# Changes to an antibody Fv modelled against an Aquibium DUF982 domain-containing protein

The target was a DUF982 domain-containing protein from Aquibium.

Target sequence: MAKEFEQAVVIDGPVGQVEVATARQAYDVLSDPAWPDRGPAHEEAVETALKVLDGHRSTVDAYDTFLRAAKEAGNLVE

Starting Fv, numbered sequentially along each chain: VH: EVQLVQSGAEVKKPGESLKISCKGSGYSLYYLVIGWVRQMPGKGLEWMGIILIYNSVKRYSPSFQGQVTISADKSISTAYLQWSSLKASDTAMYYCARSEILSPAFDFWGQGTLVTVSS VL: DIQMTQSPSSLSASVGDRVTITCRASQSVSNVLNWYQQKPGKAPKLLIYAANKLQSGVPSRFSGSGSGTDFTLTISSLQPEDFATYYCQQFSNKIYTFGQGTKVEVK

Modelled complex:
Amino acid sequence: MAKEFEQAVVIDGPVGQVEVATARQAYDVLSDPAWPDRGPAHEEAVETALKVLDGHRSTVDAYDTFLRAAKEAGNLVE
Amino acid sequence: EVQLVQSGAEVKKPGESLKISCKGSGYSLYYLVIGWVRQMPGKGLEWMGIILIYNSVKRYSPSFQGQVTISADKSISTAYLQWSSLKASDTAMYYCARSEILSPAFDFWGQGTLVTVSS
Amino acid sequence: DIQMTQSPSSLSASVGDRVTITCRASQSVSNVLNWYQQKPGKAPKLLIYAANKLQSGVPSRFSGSGSGTDFTLTISSLQPEDFATYYCQQFSNKIYTFGQGTKVEVK
Repeated sequence: MAKEFEQAVVIDGPVGQVEVATARQAYDVLSDPAWPDRGPAHEEAVETALKVLDGHRSTVDAYDTFLRAAKEAGNLVE
Repeated sequence: EVQLVQSGAEVKKPGESLKISCKGSGYSLYYLVIGWVRQMPGKGLEWMGIILIYNSVKRYSPSFQGQVTISADKSISTAYLQWSSLKASDTAMYYCARSEILSPAFDFWGQGTLVTVSS
Repeated sequence: DIQMTQSPSSLSASVGDRVTITCRASQSVSNVLNWYQQKPGKAPKLLIYAANKLQSGVPSRFSGSGSGTDFTLTISSLQPEDFATYYCQQFSNKIYTFGQGTKVEVK
């Protein structure tokens, strides 16, 4: 069973809305070349997702940092 | 890397139903987005629709809305294109292609499925 | 709806020629404009994405340019393996639209 967020984060993409519910899924979408804005929040979210996958940080940390990255990129669906 | 394998060629008669498949394999399949593209004999490429495999969210080209059904089975990473009643004008090559979830470019293509509909 | 018109519909060229193919949108589109190559009996292959970015594994003699309504694919020095049909494709308002294609033939 993948380590899931308590609540999925939904991002808006050109082909449709995308639910992100795990650190693996967060890493996959953050790594997409077309991620809209690769600023400081994006960098932190990528690093945090990798550390969660290595077992060194919590899924809460991946959720929080991914939320900030989606806000930075302007693709968060609230 | 993603690879897309389509079901084999079909020879059908008008009025028959048909369901063809496109199976993805390789890495990073969870967010697989599959588009269907028609190419009639001697003609160009026509986008028919897309589907996001994991949740079956789909969108049709206005030209194909109501003409075909796009569906998916996420447990086997497979998308489907289906006709309830084929016409001779459905004779064409049908491609599936992967689009990245944030990029609307078709970067990997299946080999194509030739559908021939004749009396 | 946005329509994409390619020019020319076909052309004859020799190895070594500089080839230019244009794609015109009926209204302004974003940089989501892609180019594909298709050889007879084969699936299309992505060459250029985001108007001007070269897909991995594609030779540098291919380049893309343009914005708004007018986009161009250029082959700087045509090679024997470049005789094919080329398609532009845009994405706007959640719709994918292909141009009608440009066939590049041996002169």

All structures and all shifts in binding were predicted, and none was measured.

Round 1. Heavy-chain P104L + light-chain F91Y was predicted to bind far worse than the starting design. Light-chain F91 had rested against target P14, which heavy-chain P104 grazed. The variant could not be placed reliably on the target, so its contacts offered no explanation, and the starting Fv remained the working design.

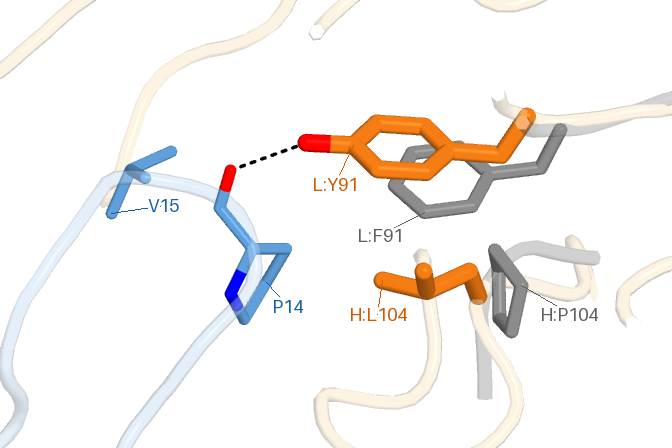
Light-chain F91Y + heavy-chain P104L near target P14 and V15, with old side chains in gray, new ones in orange and target residues in blue. Each close-up shows one of several predicted models, with close polar atoms joined by dashes; a bond that most other predictions lack is treated as absent in the text.

Round 2. With heavy-chain E100Y, computed affinity stayed about level with the working design. The glutamate, in CDR-H3, had lain near the similarly charged target D32, whereas tyrosine packed against D32 and P33. Removing the apparent repulsion brought no clear benefit here, and the change was not kept.

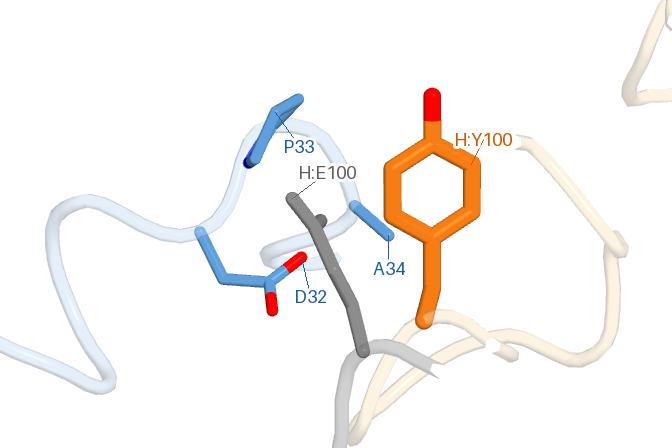
Heavy-chain E100Y beside target D32, P33 and A34.

Round 3. In the heavy-chain V57S + L102F variant, predicted recognition of the target improved. L102 had contacted target D32, A34 and W35; phenylalanine retained these and added I11, V29 and P36, although heavy-chain I101 lost target V18. In CDR-H2, S57 only brushed target V15 and G16, where valine had made no steady contact. The larger ring plausibly covered a mostly nonpolar patch better, but neither change was tested alone. Both were carried forward.

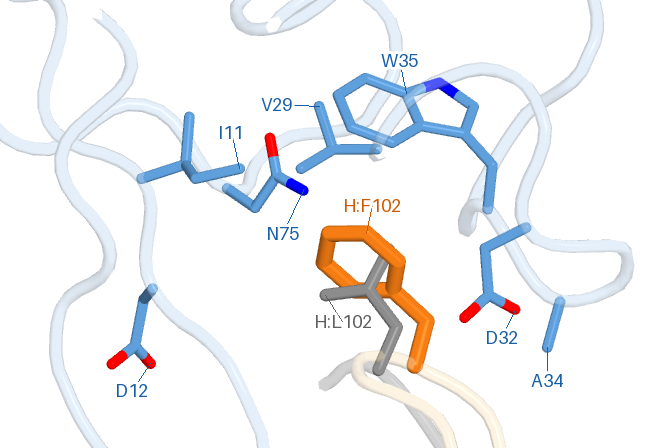
Heavy-chain L102F among target residues including I11, V29, D32, A34 and W35.

Round 4. Heavy-chain R59K + light-chain Y96L was predicted to bind far better than the working design. Arginine had hydrogen-bonded to the backbone of target V15, whereas lysine packed against that residue. Light-chain position 96 gave up a marginal contact with target P14. Elsewhere, heavy-chain N55 gained a hydrogen bond to the target Q17 backbone, heavy-chain E100 and I101 reached target A34 and D32, respectively, and heavy-chain V33 lost target V15. The smaller side chains may have let the loops settle differently, and both were retained.

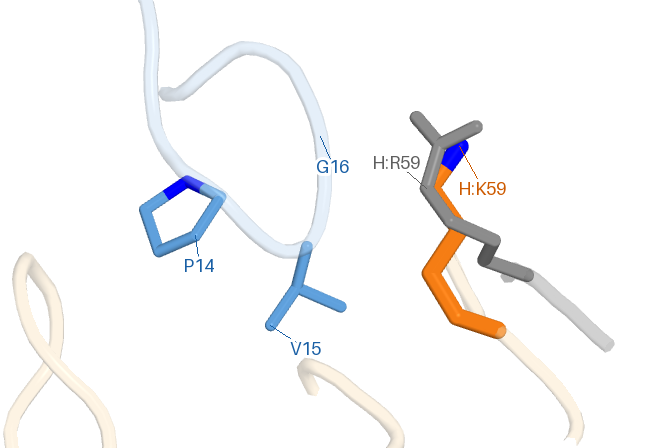
Heavy-chain R59K beside target P14, V15 and G16.

Round 5. With heavy-chain Y31F, computed affinity sank far below that of the working design. This CDR-H1 tyrosine had contacted target V18, Q25, D28 and V29 and hydrogen-bonded to the E19 backbone. Phenylalanine lost that bond and the D28 contact, while CDR-H3 lost contacts at target P14, A34 and P36. Because only a hydroxyl was removed, its bond probably helped to position the wider interface.

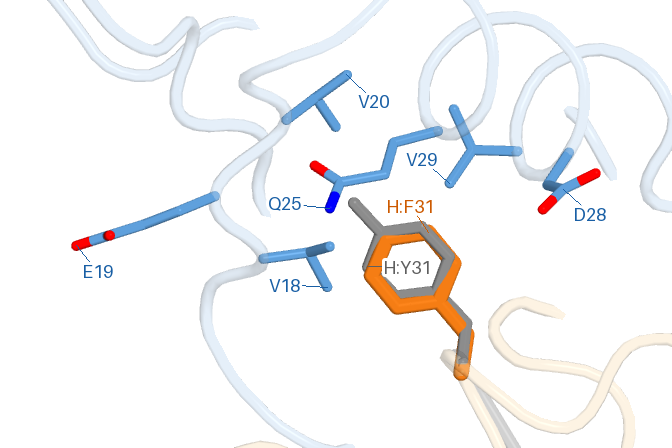
Heavy-chain Y31F with target V18, E19, V20, Q25, D28 and V29.

Round 6. In the heavy-chain Y31K variant, predicted recognition was far poorer than in the working design. No dependable binding arrangement emerged. A flexible, charged lysine presumably could replace neither the ring lying against target V18 and V29 nor the hydroxyl directed at the E19 backbone.

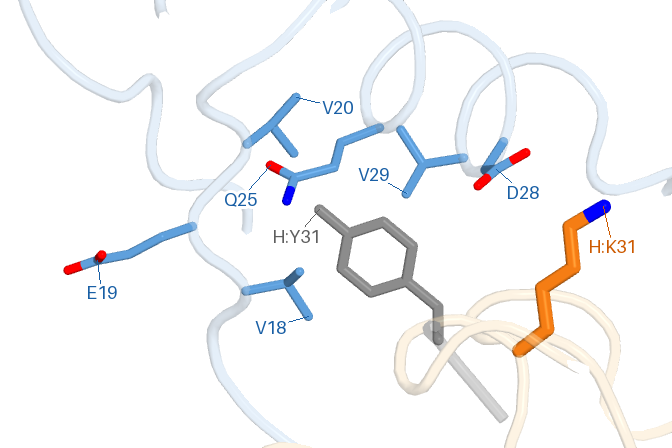
Heavy-chain Y31K with target V18, E19, V20, Q25, D28 and V29.

Round 7. Heavy-chain Y54L was expected to bind far more weakly than the working design. Y54, in CDR-H2, had supplied a second hydrogen bond to the target E19 backbone, whereas leucine made no lasting contact. This suggested that the position needed both reach and a polar tip to engage the target strand.

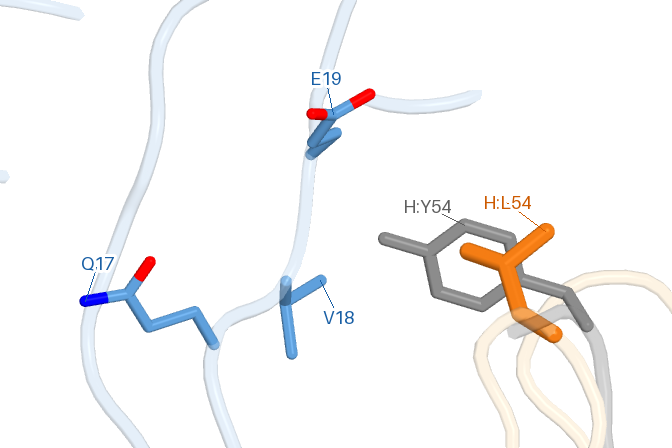
Heavy-chain Y54L beside target Q17, V18 and E19.

Round 8. With heavy-chain N55S + S103L, modelled affinity fell far below that of the working design. N55 had hydrogen-bonded to the target Q17 backbone, and S103 had lightly touched target P14 and A34. Serine may have been too short at 55, or leucine too bulky at 103, but the modelled complex was too uncertain to tell.

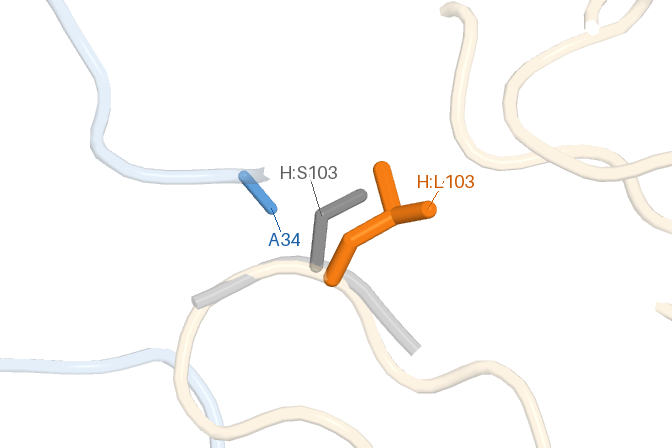
Heavy-chain S103L beside target A34.

Round 9. In the heavy-chain K59R + F102L variant, which restored two starting residues, predicted recognition was far poorer. Arginine kept the packing against target V15 and added hydrogen bonds to the P14 and V15 backbones. Leucine bonded to target D32 through its own backbone but lost I11, V29 and P36. The added bonds apparently did not make up for lost packing, although the two changes were not separated.

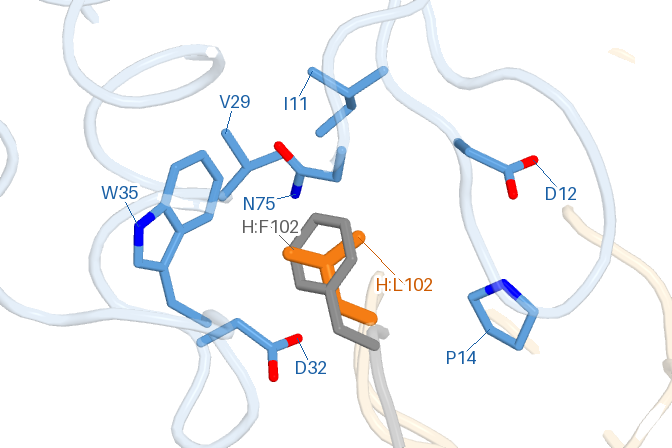
Heavy-chain F102L among target residues including I11, V29, D32 and W35.

Round 10. Heavy-chain Y31F + F102L was predicted to bind far worse than the working design. Position 31 again lost its bond to target E19 and its contact with D28, and position 102 again lost target I11, V29 and P36. Since Y31F alone had been very damaging, the cost of F102L could not be judged separately.

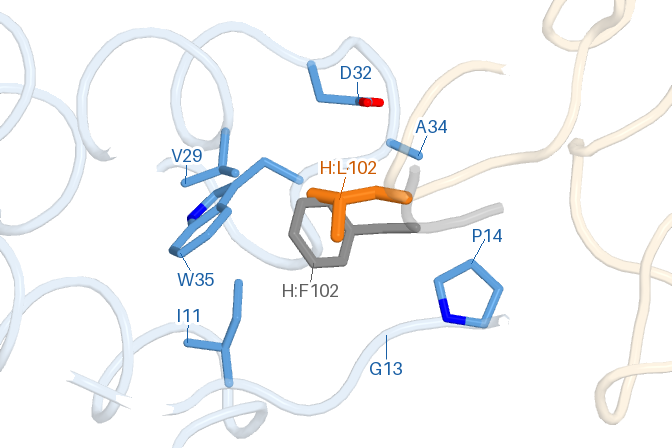
Heavy-chain F102L with target residues including I11, V29, A34 and W35.

Round 11. When heavy-chain E100Y was tried again, computed affinity rose above that of the working design. Tyrosine removed the negative charge near target D32, kept the A34 contact and added P33, while the backbone of heavy-chain F102 gained a hydrogen bond to target D32. The contrast with round 2 suggested that the benefit depended on the changes adopted in between. E100Y was carried forward.

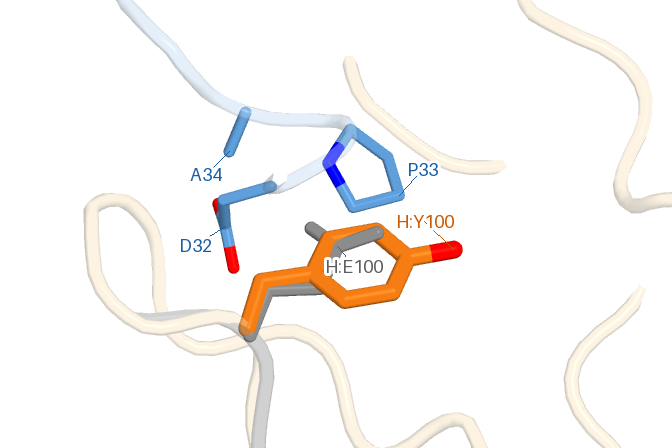
Heavy-chain E100Y against target D32, P33 and A34.

Round 12. In the heavy-chain I50L + I101Y variant, predicted recognition was poorer than in the new working design. Either residue at 50 contacted target V15. Tyrosine at 101 exchanged packing against target V29 and D32 for D12, G13 and V18, and hydrogen-bonded to the G13 and G16 backbones. However, heavy-chain Y54 and F102 lost their bonds to target E19 and D32, respectively, so accommodating the ring may have disturbed more useful interactions.

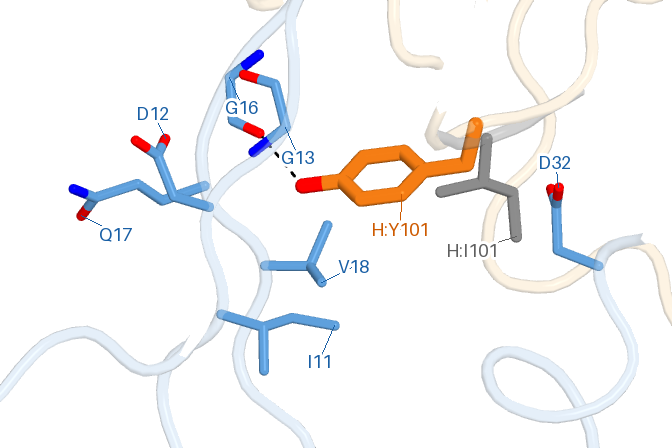
Heavy-chain I101Y among target residues including D12, G13, G16, V18 and D32.

Round 13. Heavy-chain K59I + light-chain F91Y was expected to bind about as well as the working design. Isoleucine only skimmed target P14 and V15, loosening the contact that lysine had made with V15. Light-chain Y91 stayed against target P14 and added a hydrogen bond to its backbone, and heavy-chain Y54 gained one to the target Q17 backbone. Gains and losses may have cancelled, and neither change was kept.

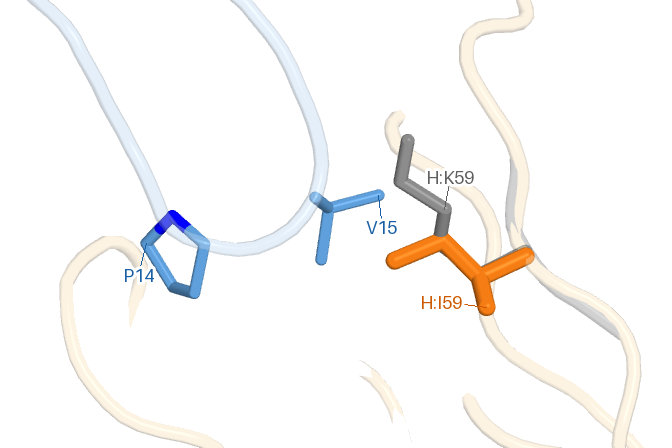
Heavy-chain K59I beside target P14 and V15.

Round 14. With light-chain Y49R, modelled affinity remained roughly level. Both side chains at this framework position lay against target P33. Arginine added a hydrogen bond to the P33 backbone, but heavy-chain F102 lost its bond to target D32, possibly an even exchange. The working design kept its tyrosine.

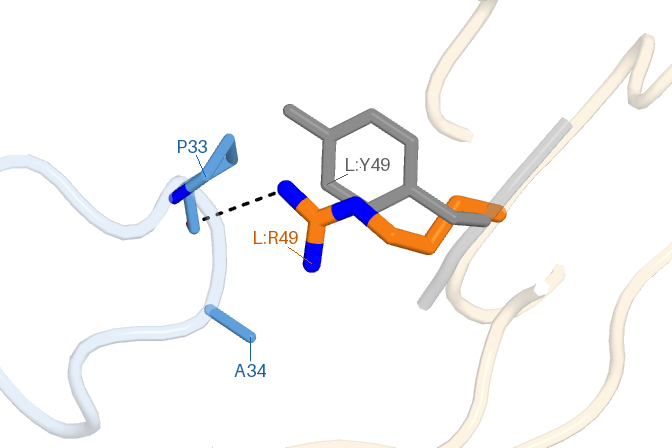
Light-chain Y49R beside target P33 and A34.

Round 15. In the heavy-chain K59R + Y100T variant, predicted recognition was poorer than in the working design. Arginine retained target V15 and hydrogen-bonded to the P14 backbone. Threonine kept target P33 but lost A34, and the bond from heavy-chain F102 to target D32 disappeared. Reduced coverage of this target loop was a plausible cause, although arginine may also have contributed.

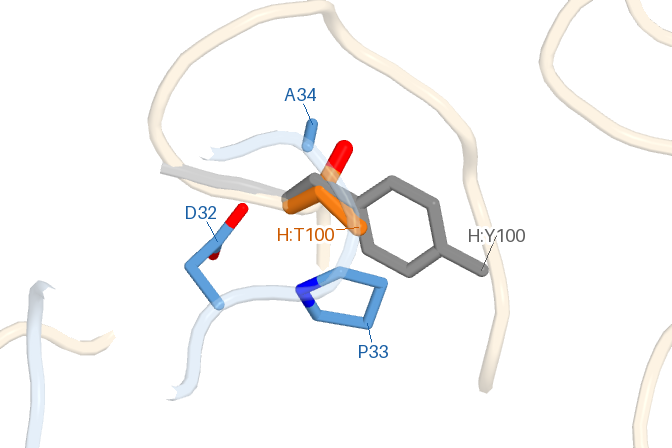
Heavy-chain Y100T beside target D32, P33 and A34.

Round 16. Heavy-chain Y31A + S57Y was predicted to bind far worse than the working design. Alanine kept none of the contacts of Y31 with target V18, E19, Q25 and V29. Y57 packed against target V15 and G16, which serine had only brushed, but heavy-chain Y54 and N55 lost their bonds to the target strand, and heavy-chain K59 lost target V15. Given rounds 5 and 6, removal of Y31 was the likelier cause.

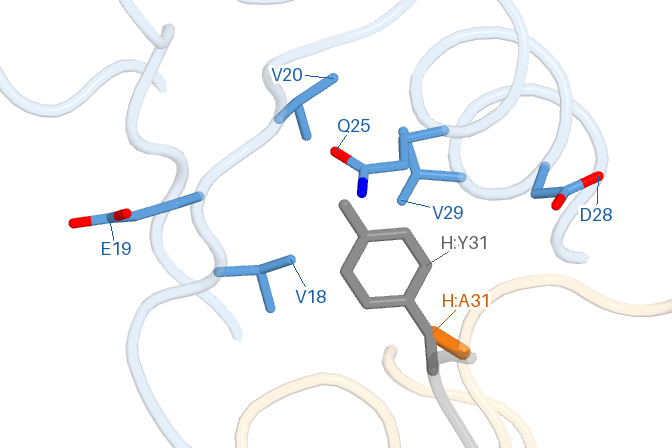
Heavy-chain Y31A with target V18, E19, V20, Q25, D28 and V29.

The best design was that of round 11, which carried heavy-chain V57S + R59K + E100Y + L102F and light-chain Y96L. It was predicted to bind far better than the starting Fv, and its interface was modelled with confidence.

Final Fv: VH: EVQLVQSGAEVKKPGESLKISCKGSGYSLYYLVIGWVRQMPGKGLEWMGIILIYNSSKKYSPSFQGQVTISADKSISTAYLQWSSLKASDTAMYYCARSYIFSPAFDFWGQGTLVTVSS VL: DIQMTQSPSSLSASVGDRVTITCRASQSVSNVLNWYQQKPGKAPKLLIYAANKLQSGVPSRFSGSGSGTDFTLTISSLQPEDFATYYCQQFSNKILTFGQGTKVEVK

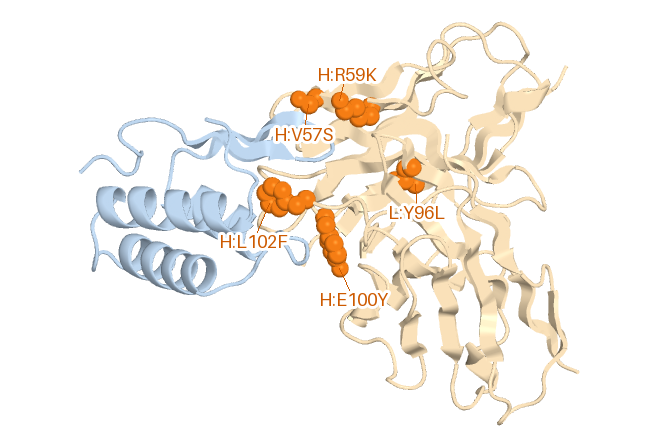
The whole final complex, with the target in pale blue, the Fv in pale orange and side chains that differ from the start as orange spheres.

Overall, the predictions favored a binder that combined hydrogen bonds to the target strand at Q17 and E19 with broad packing on the neighboring helix and loops. Heavy-chain Y31 and Y54 had the most direct support, since every single replacement tested was very damaging, and even phenylalanine did not suffice at 31. Heavy-chain N55 bonded to the same strand. In CDR-H3, the predictions favored aromatic side chains against the target loop from D32 to P36: phenylalanine at 102, although it was only changed in pairs, and tyrosine in place of an acidic residue at 100 once the other changes were present.

Around target P14 and V15, the favored arrangement was packing by heavy-chain I50, K59 and P104 and light-chain F91, with the smaller leucine at light-chain 96, though none of these preferences was isolated. The predictions argued against removing the hydroxyls that reached target E19 and, less directly, against shrinking heavy-chain 100 or 102, enlarging heavy-chain 101, 103 or 104, or restoring arginine at heavy-chain 59. New hydrogen bonds did not reliably improve predicted binding when established contacts were lost in exchange.